# Designing a minibinder against the sulfate/thiosulfate import ATP-binding protein CysA

Target, CysA from Actinomycetota: MTDTPATTGPDLQAASELLGTDTSRFRHDYLQVRGLRVEFGGFVAVRDVDLTVTQGDLRFLIGPNGAGKTTLIDAVTGLVKGTGSATFGRTELLGRATHRIARAGVGRTFQTASVFSELTVLQNLDIAAGARRRPLSLLRARRGVPDAVEQALETVGLTAQRDVPAGILAHGQKQWLEIGMLLVQDAHLLFLDEPVAGMTHEEREETGELLRRIGSQRVVVVVEHDMEFLRSFADSVTVMHQGRVLAEGTVAEVQNDPAVVEVYLGSPVDAPEPDPEPEPDPDRARRDAPALEGETA

Starting binder: SLREVEREQDVAAQRSGFPMIVGDGRSKGLSNEEILRRIQRYWEEFKRDMDDPEAIREAEEPRREIERLVRQ

The two are predicted to dock like this:
Amino acid sequence: MTDTPATTGPDLQAASELLGTDTSRFRHDYLQVRGLRVEFGGFVAVRDVDLTVTQGDLRFLIGPNGAGKTTLIDAVTGLVKGTGSATFGRTELLGRATHRIARAGVGRTFQTASVFSELTVLQNLDIAAGARRRPLSLLRARRGVPDAVEQALETVGLTAQRDVPAGILAHGQKQWLEIGMLLVQDAHLLFLDEPVAGMTHEEREETGELLRRIGSQRVVVVVEHDMEFLRSFADSVTVMHQGRVLAEGTVAEVQNDPAVVEVYLGSPVDAPEPDPEPEPDPDRARRDAPALEGETA
Amino acid sequence: SLREVEREQDVAAQRSGFPMIVGDGRSKGLSNEEILRRIQRYWEEFKRDMDDPEAIREAEEPRREIERLVRQ
């Protein structure tokens, strides 16, 4: 009966208040995708997708390889051309240059963590923070203003590794660093691409708790196929198949949906990953084909 | 001033796009040279979208810093 009283919660409330103050300008913004269509030559990768995701709704986007998940994210984040609409708050995202999408508070990770291996954890965060933080060597005059880089280190659990080169981090830690880079950029709509791929069970649990904290104040969409992770952490699920939304609901609703069951029973578990987005898109500056030349165009 | 705040936000947003360009290229298996060409294209789009020469000047060093890092 000598348990510690539950009143240790004051630290939790203080942390919640600090985390909440910088996000107030995005507090009620949400992602709304309407009629999204993406074509590559004669192939329609995304056919007529509607999707609405709100703050506090940790949304998992799942489906077989080739279902259109990455293409949807690429279109919303400006890496490929799409038609229809995708808004975050009052800002239309389709057809915008990448820096405008970033200014709207949209960020994403990729399946392979994109960190600068020769830089330390702190230096990677400094690159991502841009004008929000001066390099440590220049300044220490930031009295009374919380340092976004220090807050990100604490949030993603990398404070002890701040001076470690990112290239020698464990795989899971590189993913956490990439998430931290989005946080220092003040991203409030986050697309995370298989953030737990290759993680241990313990790392998956830590990542899931991190995503819940982030998602309490941000709009978070997670692309995953790890069903144990999805069952543990998803608030809602959108299932894609052949470029369309097949089903949407809670985990239980989706798992029991006969159409979803048929798709996963019929899908080759060992099928190759879909080809990368069609490679030779001169892209972006003018819309010949997707992706590769400039991507942002 | 308001214009200075807008400039700072535009430079910050431009800098935020570099990790996305690098991440997309790496996820697709592109060479560093091809990633550098994509960074240059993104930079030219930023310059066309900007009508403030001071914002362009302030954004040059972040671009060069990212290019040096990709070349490693």
């Amino acid at each position: 009966m000598t348990d510690t009283p539950a009143t240790t919660g004051p630290d939790l409330q203080a942390a919640s208040e600090l985390l909440g103050t910088d996000t107030s300008r995005f507090r009620h913004d949400y992602l709304q995708v309407r009629g999204l269509r993406v074509e590559f030559g004669g192939f329609v990768a995304v056919r007529d997708v509607d999707l609405t995701v709100t703050q506090g709704d940790l949304r998992f986007l799942i489906g077989p390889n080739g279902a259109g998940k990455t293409t949807l994210i690429d279109a919303v984040t400006g890496l490929v051309k799409g038609t229809g609409s995708a808004t975050f708050g009052r800002t239309e995202l389709l057809g915008r240059a990448t820096h405008r999408i970033a200014r709207a508070g949209v960020g994403r990770t990729f399946q392979t963590a994109s960190v600068f291996s020769e830089l330390t954890v702190l230096q990677n965060l400094d690159i991502a923070a841009g004008a929000r933080r001066r390099p440590l060597s220049l300044l220490r005059a930031r009295r009374g203003v919380p340092d976004a880089v220090e807050q990100a280190l604490e949030t993603v659990g990398l404070t002890a590794q701040r001076d470690v080169p990112a290239g020698i981090l464990a795989h899971g830690q590189k993913q956490w660093l990439e998430i931290g880079m989005l946080l220092v950029q003040d991203a409030h709509l986050l697309f995370l691409d298989e953030p737990v791929a290759g993680m241990t069970h313990e790392e998956r649990e830590e990542t899931g708790e991190l995503l819940r904290r982030i998602g309490s104040q941000r709009v978070v969409v997670v692309v995953e196929h790890d069903m144990e992770f999805l069952r543990s952490f998803a608030d809602s699920v959108t299932v894609m198949h052949q470029g369309r939304v097949l089903a949407e609901g809670t985990v239980a609703e989706v798992q029991n949906d006969p159409a979803v069951v048929e798709v996963y029973l019929g899908s080759p578990v060992d099928a190759p990953e879909p080809d990368p987005e069609p490679e030779p898109d001169p892209d972006r500056a003018r819309r010949d084909a997707p992706a590769l030349e400039g991507e942002t165009a | 001033s308001l214009r200075e705040v807008e400039r700072e936000q535009d430079v910050a947003a431009q800098r935020s796009g570099f990790p996305m360009i690098v991440g997309d290229g790496r996820s697709k298996g592109l060479s560093n040279e091809e990633i550098l060409r994509r960074i240059q294209r993104y930079w030219e789009e930023f310059k066309r979208d900007m009508d403030d020469p001071e914002a362009i000047r302030e954004a040059e060093e972040p671009r060069r810093e990212i290019e040096r890092l990709v070349r490693q």

All structures and outcomes here are computed predictions, untested by experiment.

## Round 1

Problem: The starting binder is the first parent, the design against which replacements are judged. Its F46, in helix 2, rests against target H99. What does F to R at position 46 do?

Solution: It is predicted to impair binding, and no reliable pose emerges. An aromatic ring probably suits the histidine better than a flexible, positive side chain does. The parent stays.

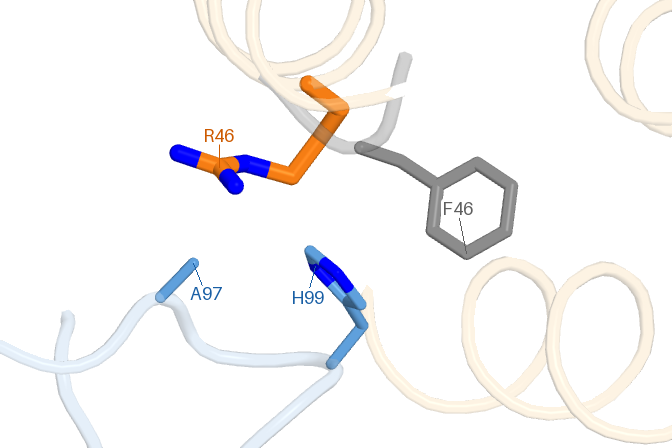
F to R at position 46 near target A97 and H99, with the old side chain gray, the new one orange and target residues blue. The close-ups each come from a single predicted structure, whose polar contacts are dashed; some don't hold up in repeat predictions, and the text doesn't count them.

## Round 2

Problem: Binder R41, in helix 2, has no lasting contact with the target. How does R to K at position 41 fare?

Solution: Predicted affinity is about the same, so R41 stays. The binder shifts, and its E58 gains a salt bridge to target R134. Either positive residue seems acceptable here.

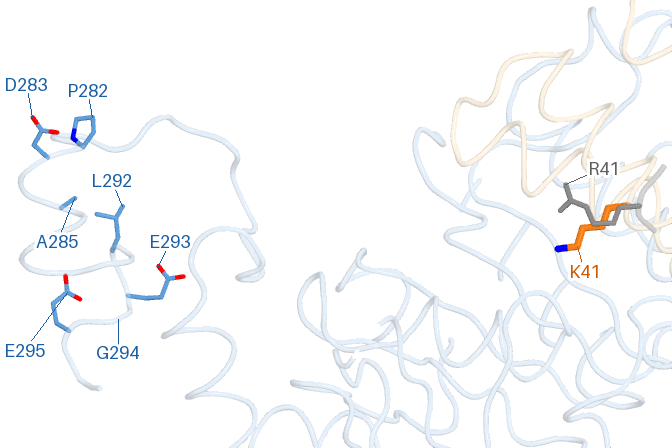
R to K at position 41, with target residues including D283, E293 and E295.

## Round 3

Problem: In helix 1, binder D10 forms salt bridges with target R100 and R103. What follows from D to E at position 10?

Solution: The calculation has no clear preference, and D10 remains. In a shifted pose, glutamate pairs only with target R103, and binder Q9 loses its hydrogen bond to that arginine. Keeping the negative charge may be enough.

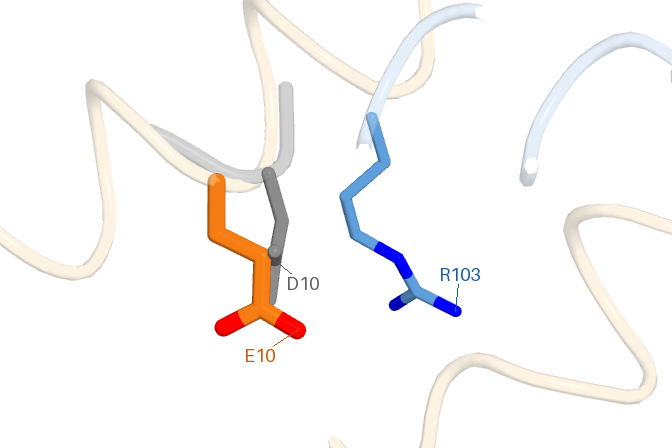
D to E at position 10 beside target R103, with the old binder laid onto the new pose.

## Round 4

Problem: Binder D24, in helix 1, lies against target L79 and F110, close to the likewise negative D74. What does D to Y at position 24 bring?

Solution: A large predicted gain makes this the new parent. The pose adjusts, and tyrosine packs against target D74, L79 and F110. It probably relieves charge repulsion while covering more hydrophobic surface. Elsewhere, binder R26 gains a hydrogen bond to the backbone of target A113.

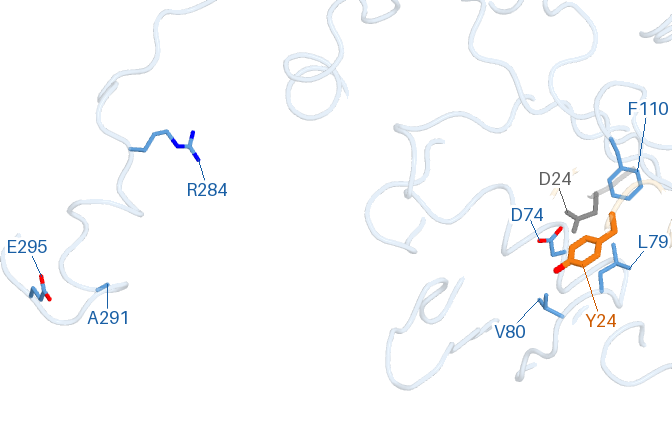
D to Y at position 24, with target residues including D74, L79 and F110.

## Round 5

Problem: In helix 1, binder S16 touches target Q185 and hydrogen-bonds to it through its own backbone, while binder V22 meets target F116. What happens with S to V at position 16 plus V to Q at position 22?

Solution: The pair is strongly disfavored by the calculation and is dropped, with no dependable pose. Branched valine may crowd the target, or polar glutamine may spoil a hydrophobic contact, but their effects cannot be separated.

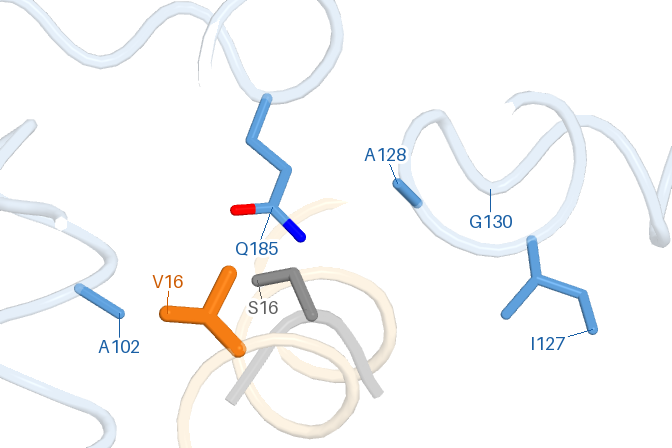
S to V at position 16, with target residues including I127, A128 and Q185.

## Round 6

Problem: From helix 1, binder R26 hydrogen-bonds to the target backbone at A113 and V115. How does R to A at position 26 compare?

Solution: The variant is predicted to bind far more weakly, so R26 stays. Alanine makes no consistent contact, suggesting that this target loop calls for a long, positive side chain near its backbone carbonyls.

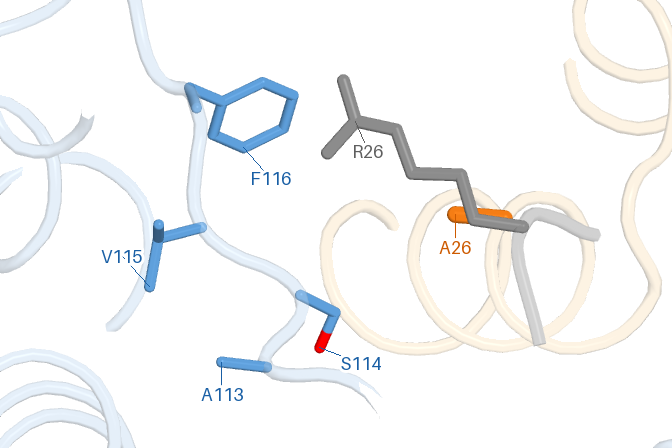
R to A at position 26 beside target A113, S114, V115 and F116.

## Round 7

Problem: Binder D10 pairs with target R100 and R103, and binder R26 bonds to the backbone of target A113 and V115. What comes of D to Q at position 10 with R to I at position 26?

Solution: Predicted affinity is much lower and the placement is uncertain, so neither is kept. Glutamine cannot form salt bridges, and isoleucine's side chain cannot donate hydrogen bonds. Either could be responsible.

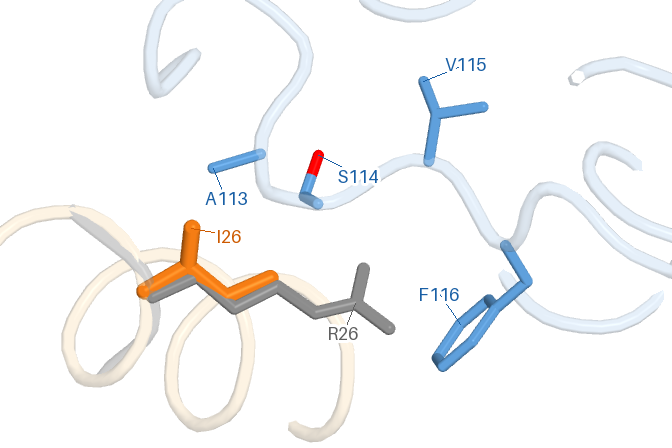
R to I at position 26 near target A113 to F116, with the variant laid onto the parent's pose.

## Round 8

Problem: Binder F46 still leans on target H99. What is the effect of F to S at position 46?

Solution: The predicted loss is large, and F46 stays. Serine also touches the histidine, but the pose moves, separating binder Q9 from target R103 and binder D10 from target R100. Together with round 1, this suggests that the ring helps seat the binder.

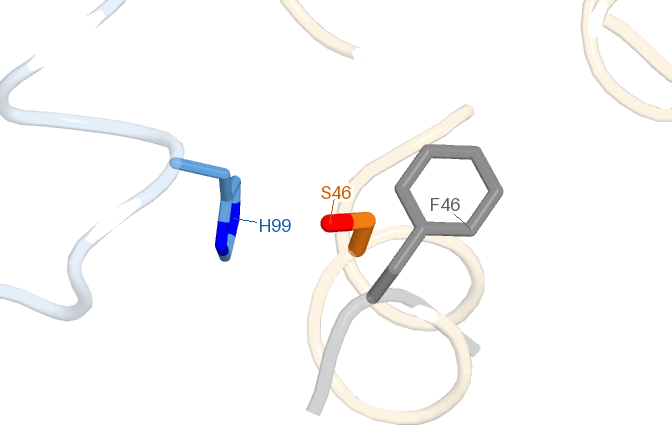
F to S at position 46 beside target H99.

## Round 9

Problem: Binder Q14, in helix 1, only grazes target H99. What does Q to S at position 14 do?

Solution: It is predicted to impair binding greatly and is discarded. Serine holds no contact, and the shifted binder loses interactions with target R100, I127 and Q185. So faint an original contact hardly explains this, though serine's low helix propensity may contribute.

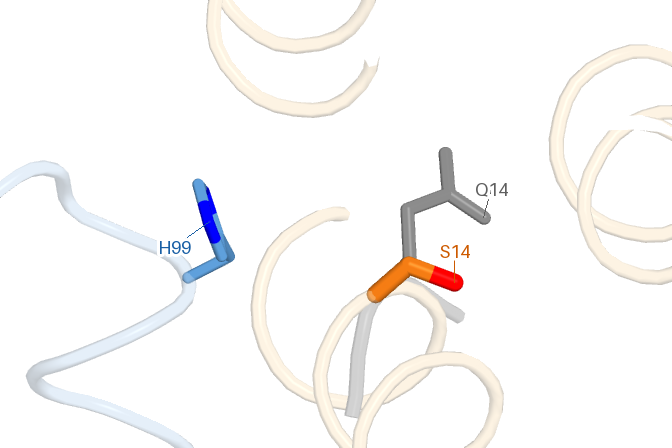
Q to S at position 14 near target H99.

## Round 10

Problem: Binder Q9, in helix 1, hydrogen-bonds to target R103. How does Q to F at position 9 fare?

Solution: The calculation strongly disfavors it and settles on no trustworthy pose. A likely reason is that phenylalanine lacks an oxygen to accept arginine's hydrogen bond. Q9 remains.

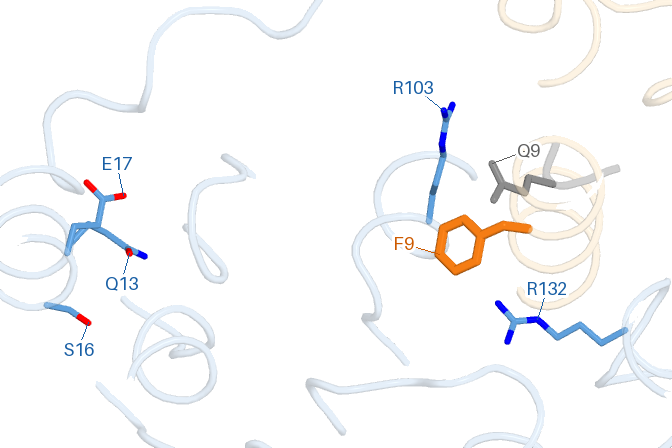
Q to F at position 9, with target residues including R103 and R132.

## Round 11

Problem: In helix 1, binder R15 lies against target I127 and G130, while binder G23 brushes target F110, A113 and S114. What follows from R to F at position 15 with G to Y at position 23?

Solution: This variant is predicted to bind much more weakly, cannot be placed reliably, and is set aside. Tyrosine may not fit where glycine sat, although losing the arginine could matter as much.

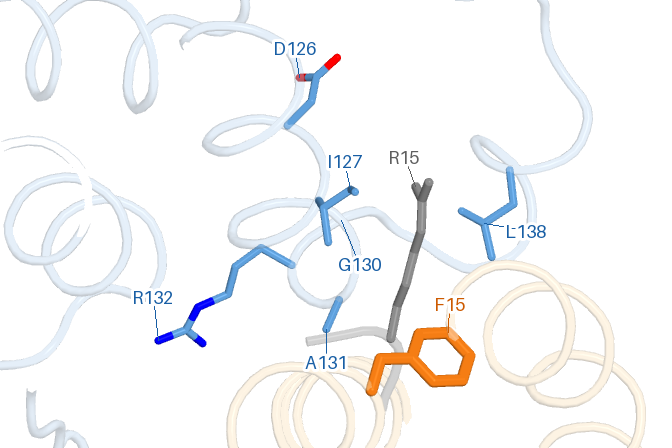
R to F at position 15, with target residues including D126, I127 and G130.

## Round 12

Problem: Binder Q14 skims target H99, and binder Y42, in helix 2, rests on target T98 and H99. What happens with Q to A at position 14 plus Y to E at position 42?

Solution: Predicted affinity is much higher, and both replacements enter the parent. In a shifted pose, E42 hydrogen-bonds to the backbones and side chains of target T98 and H99, while A14 makes only a glancing contact. A carboxylate plausibly suits the exposed amide groups where this target helix begins, and alanine may steady the binder's helix. Neither is tested alone, so the credit belongs to the pair.

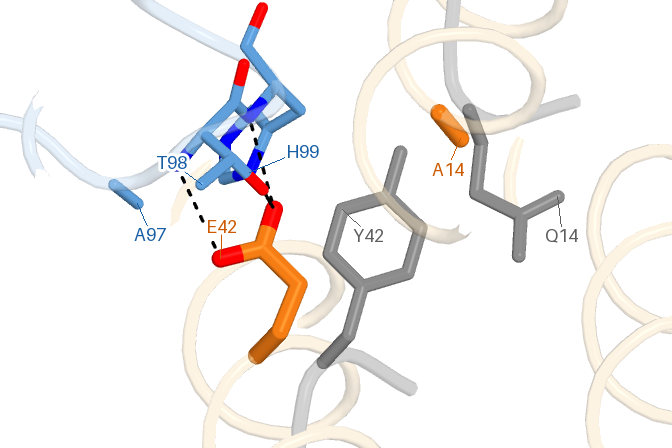
Y to E at position 42 and Q to A at position 14, with target A97, T98 and H99.

## Round 13

Problem: Binder E45, in helix 2, touches target A97 and H99. What does E to R at position 45 bring?

Solution: There is no clear predicted gain or loss, and E45 stays. Arginine bonds to the backbone of target G95, but binder E42 loses a hydrogen bond to target H99. These changes may cancel.

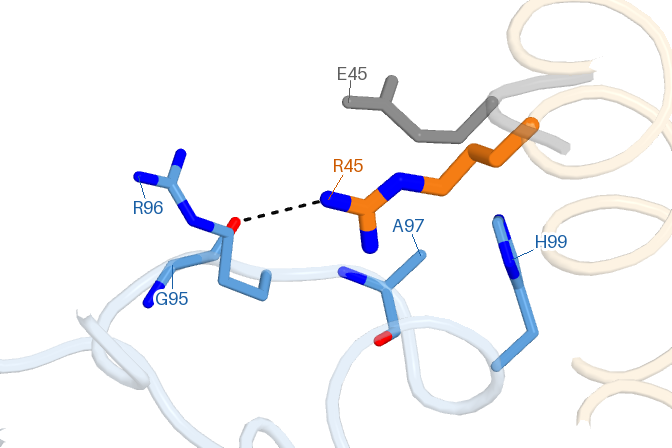
E to R at position 45, with target G95, R96, A97 and H99.

## Round 14

Problem: Binder P19, in helix 1, has no persistent target contact in this parent. How does P to L at position 19 compare?

Solution: It is predicted to improve binding and is carried forward. The pose shifts, leucine nestles against target F116, I127 and A128, and binder R15 and R26 gain hydrogen bonds to the target backbone. Leucine probably fills a hydrophobic patch while restoring the helical hydrogen bond that proline cannot donate.

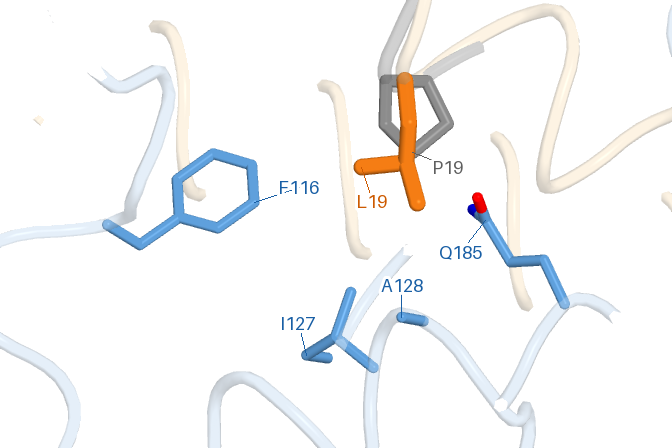
P to L at position 19 near target F116, I127, A128 and Q185, with the old binder laid onto the new pose.

## Round 15

Problem: Binder L30 sits in a loop, without stable target contact. What comes of L to Y at position 30?

Solution: Predicted binding hardly changes, so L30 remains. Tyrosine reaches target R286, but that residue lies in a probably flexible tail, where a contact may be worth little.

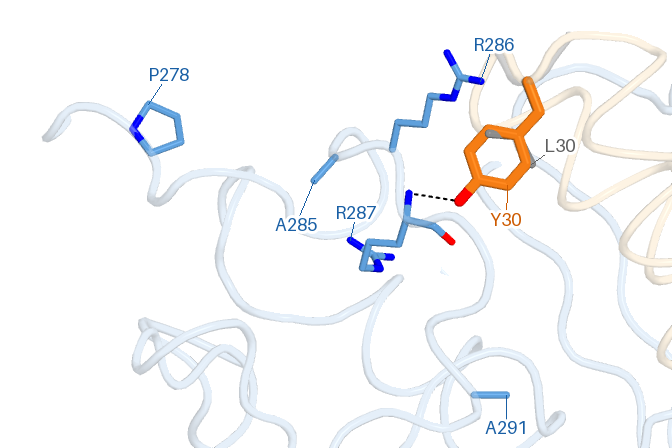
L to Y at position 30, with target residues including A285, R286 and R287.

## Round 16

Problem: From helix 3, binder L69 packs against target F116, L119 and I127. What does L to A at position 69 do?

Solution: The variant is predicted to bind about as tightly, and the parent stays. Alanine retains only the contact with target F116, while binder Q72 meets target E118 in a shifted pose. Leucine's bulk appears dispensable, perhaps because binder L19 covers part of the same patch.

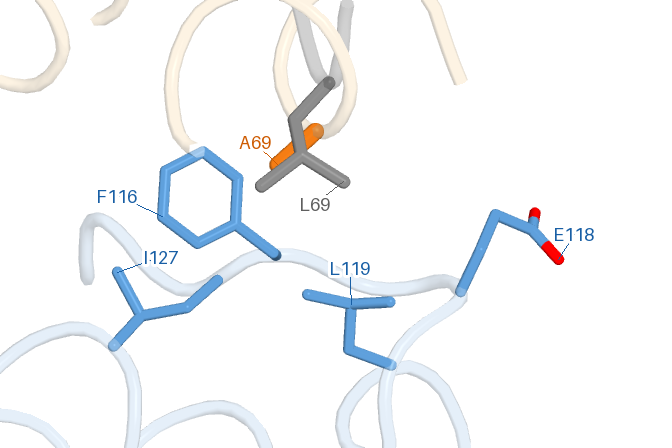
L to A at position 69, with target F116, E118, L119 and I127.

## Round 17

Problem: Binder R26 bonds to the backbone of target V115 and touches target F116, while binder R41 holds no regular contact. What follows from R to K at position 26 with R to E at position 41?

Solution: Predicted affinity is essentially unchanged, and neither is adopted. Lysine only brushes the target loop, and glutamate finds no steady partner. Given round 6, length and positive charge may matter more at position 26 than a particular hydrogen bond.

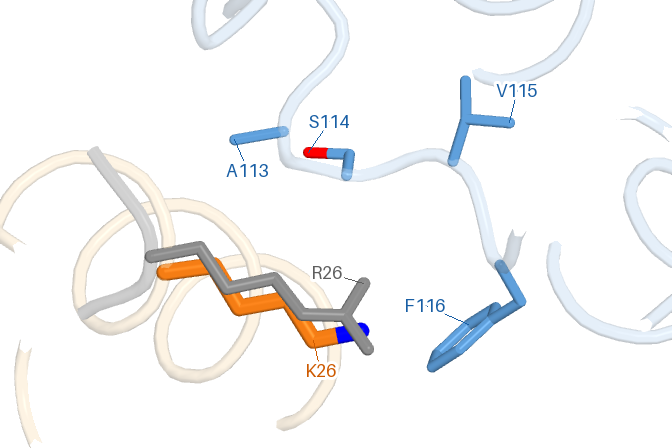
R to K at position 26 beside target A113, S114, V115 and F116.

## What the target wants from a binder

The best design overall: SLREVEREQDVAAARSGFLMIVGYGRSKGLSNEEILRRIQREWEEFKRDMDDPEAIREAEEPRREIERLVRQ

It carries A14, L19, Y24 and E42, and is predicted to bind far more tightly than the start, with a confidently modelled interface.

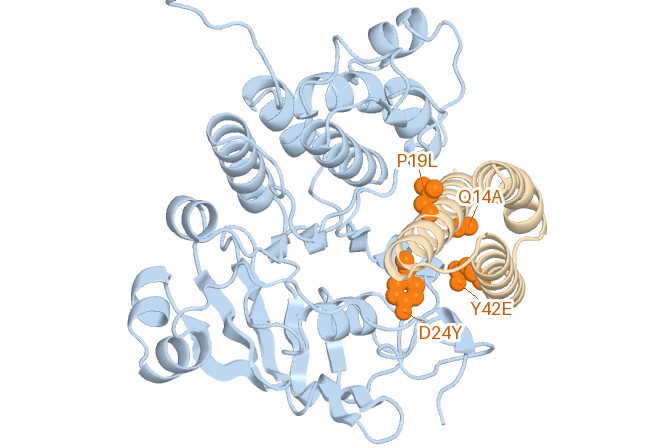
The final complex, with the target pale blue, the binder pale orange and side chains that differ from the start as orange spheres.

The predictions favor hydrophobic bulk at two places on binder helix 1: an uncharged aromatic at position 24, against target D74, L79 and F110, and leucine at 19, against target F116, I127 and A128. Around these, they favor a hydrogen-bond acceptor at 9 and an acid at 10 for target R103, and a long, positive side chain at 26. Near target T98 and H99, they favor phenylalanine at 46 and glutamate at 42 combined with alanine at 14. Binder positions 30, 41, 45 and 69 tolerate the replacements tried.

The calculations argue against an acid beside target D74, proline at 19, serine at 14, phenylalanine at 9, alanine at 26 and losing the ring at 46. The replacements at 15, 16, 22 and 23 are disfavored in pairs, so their individual costs remain unknown.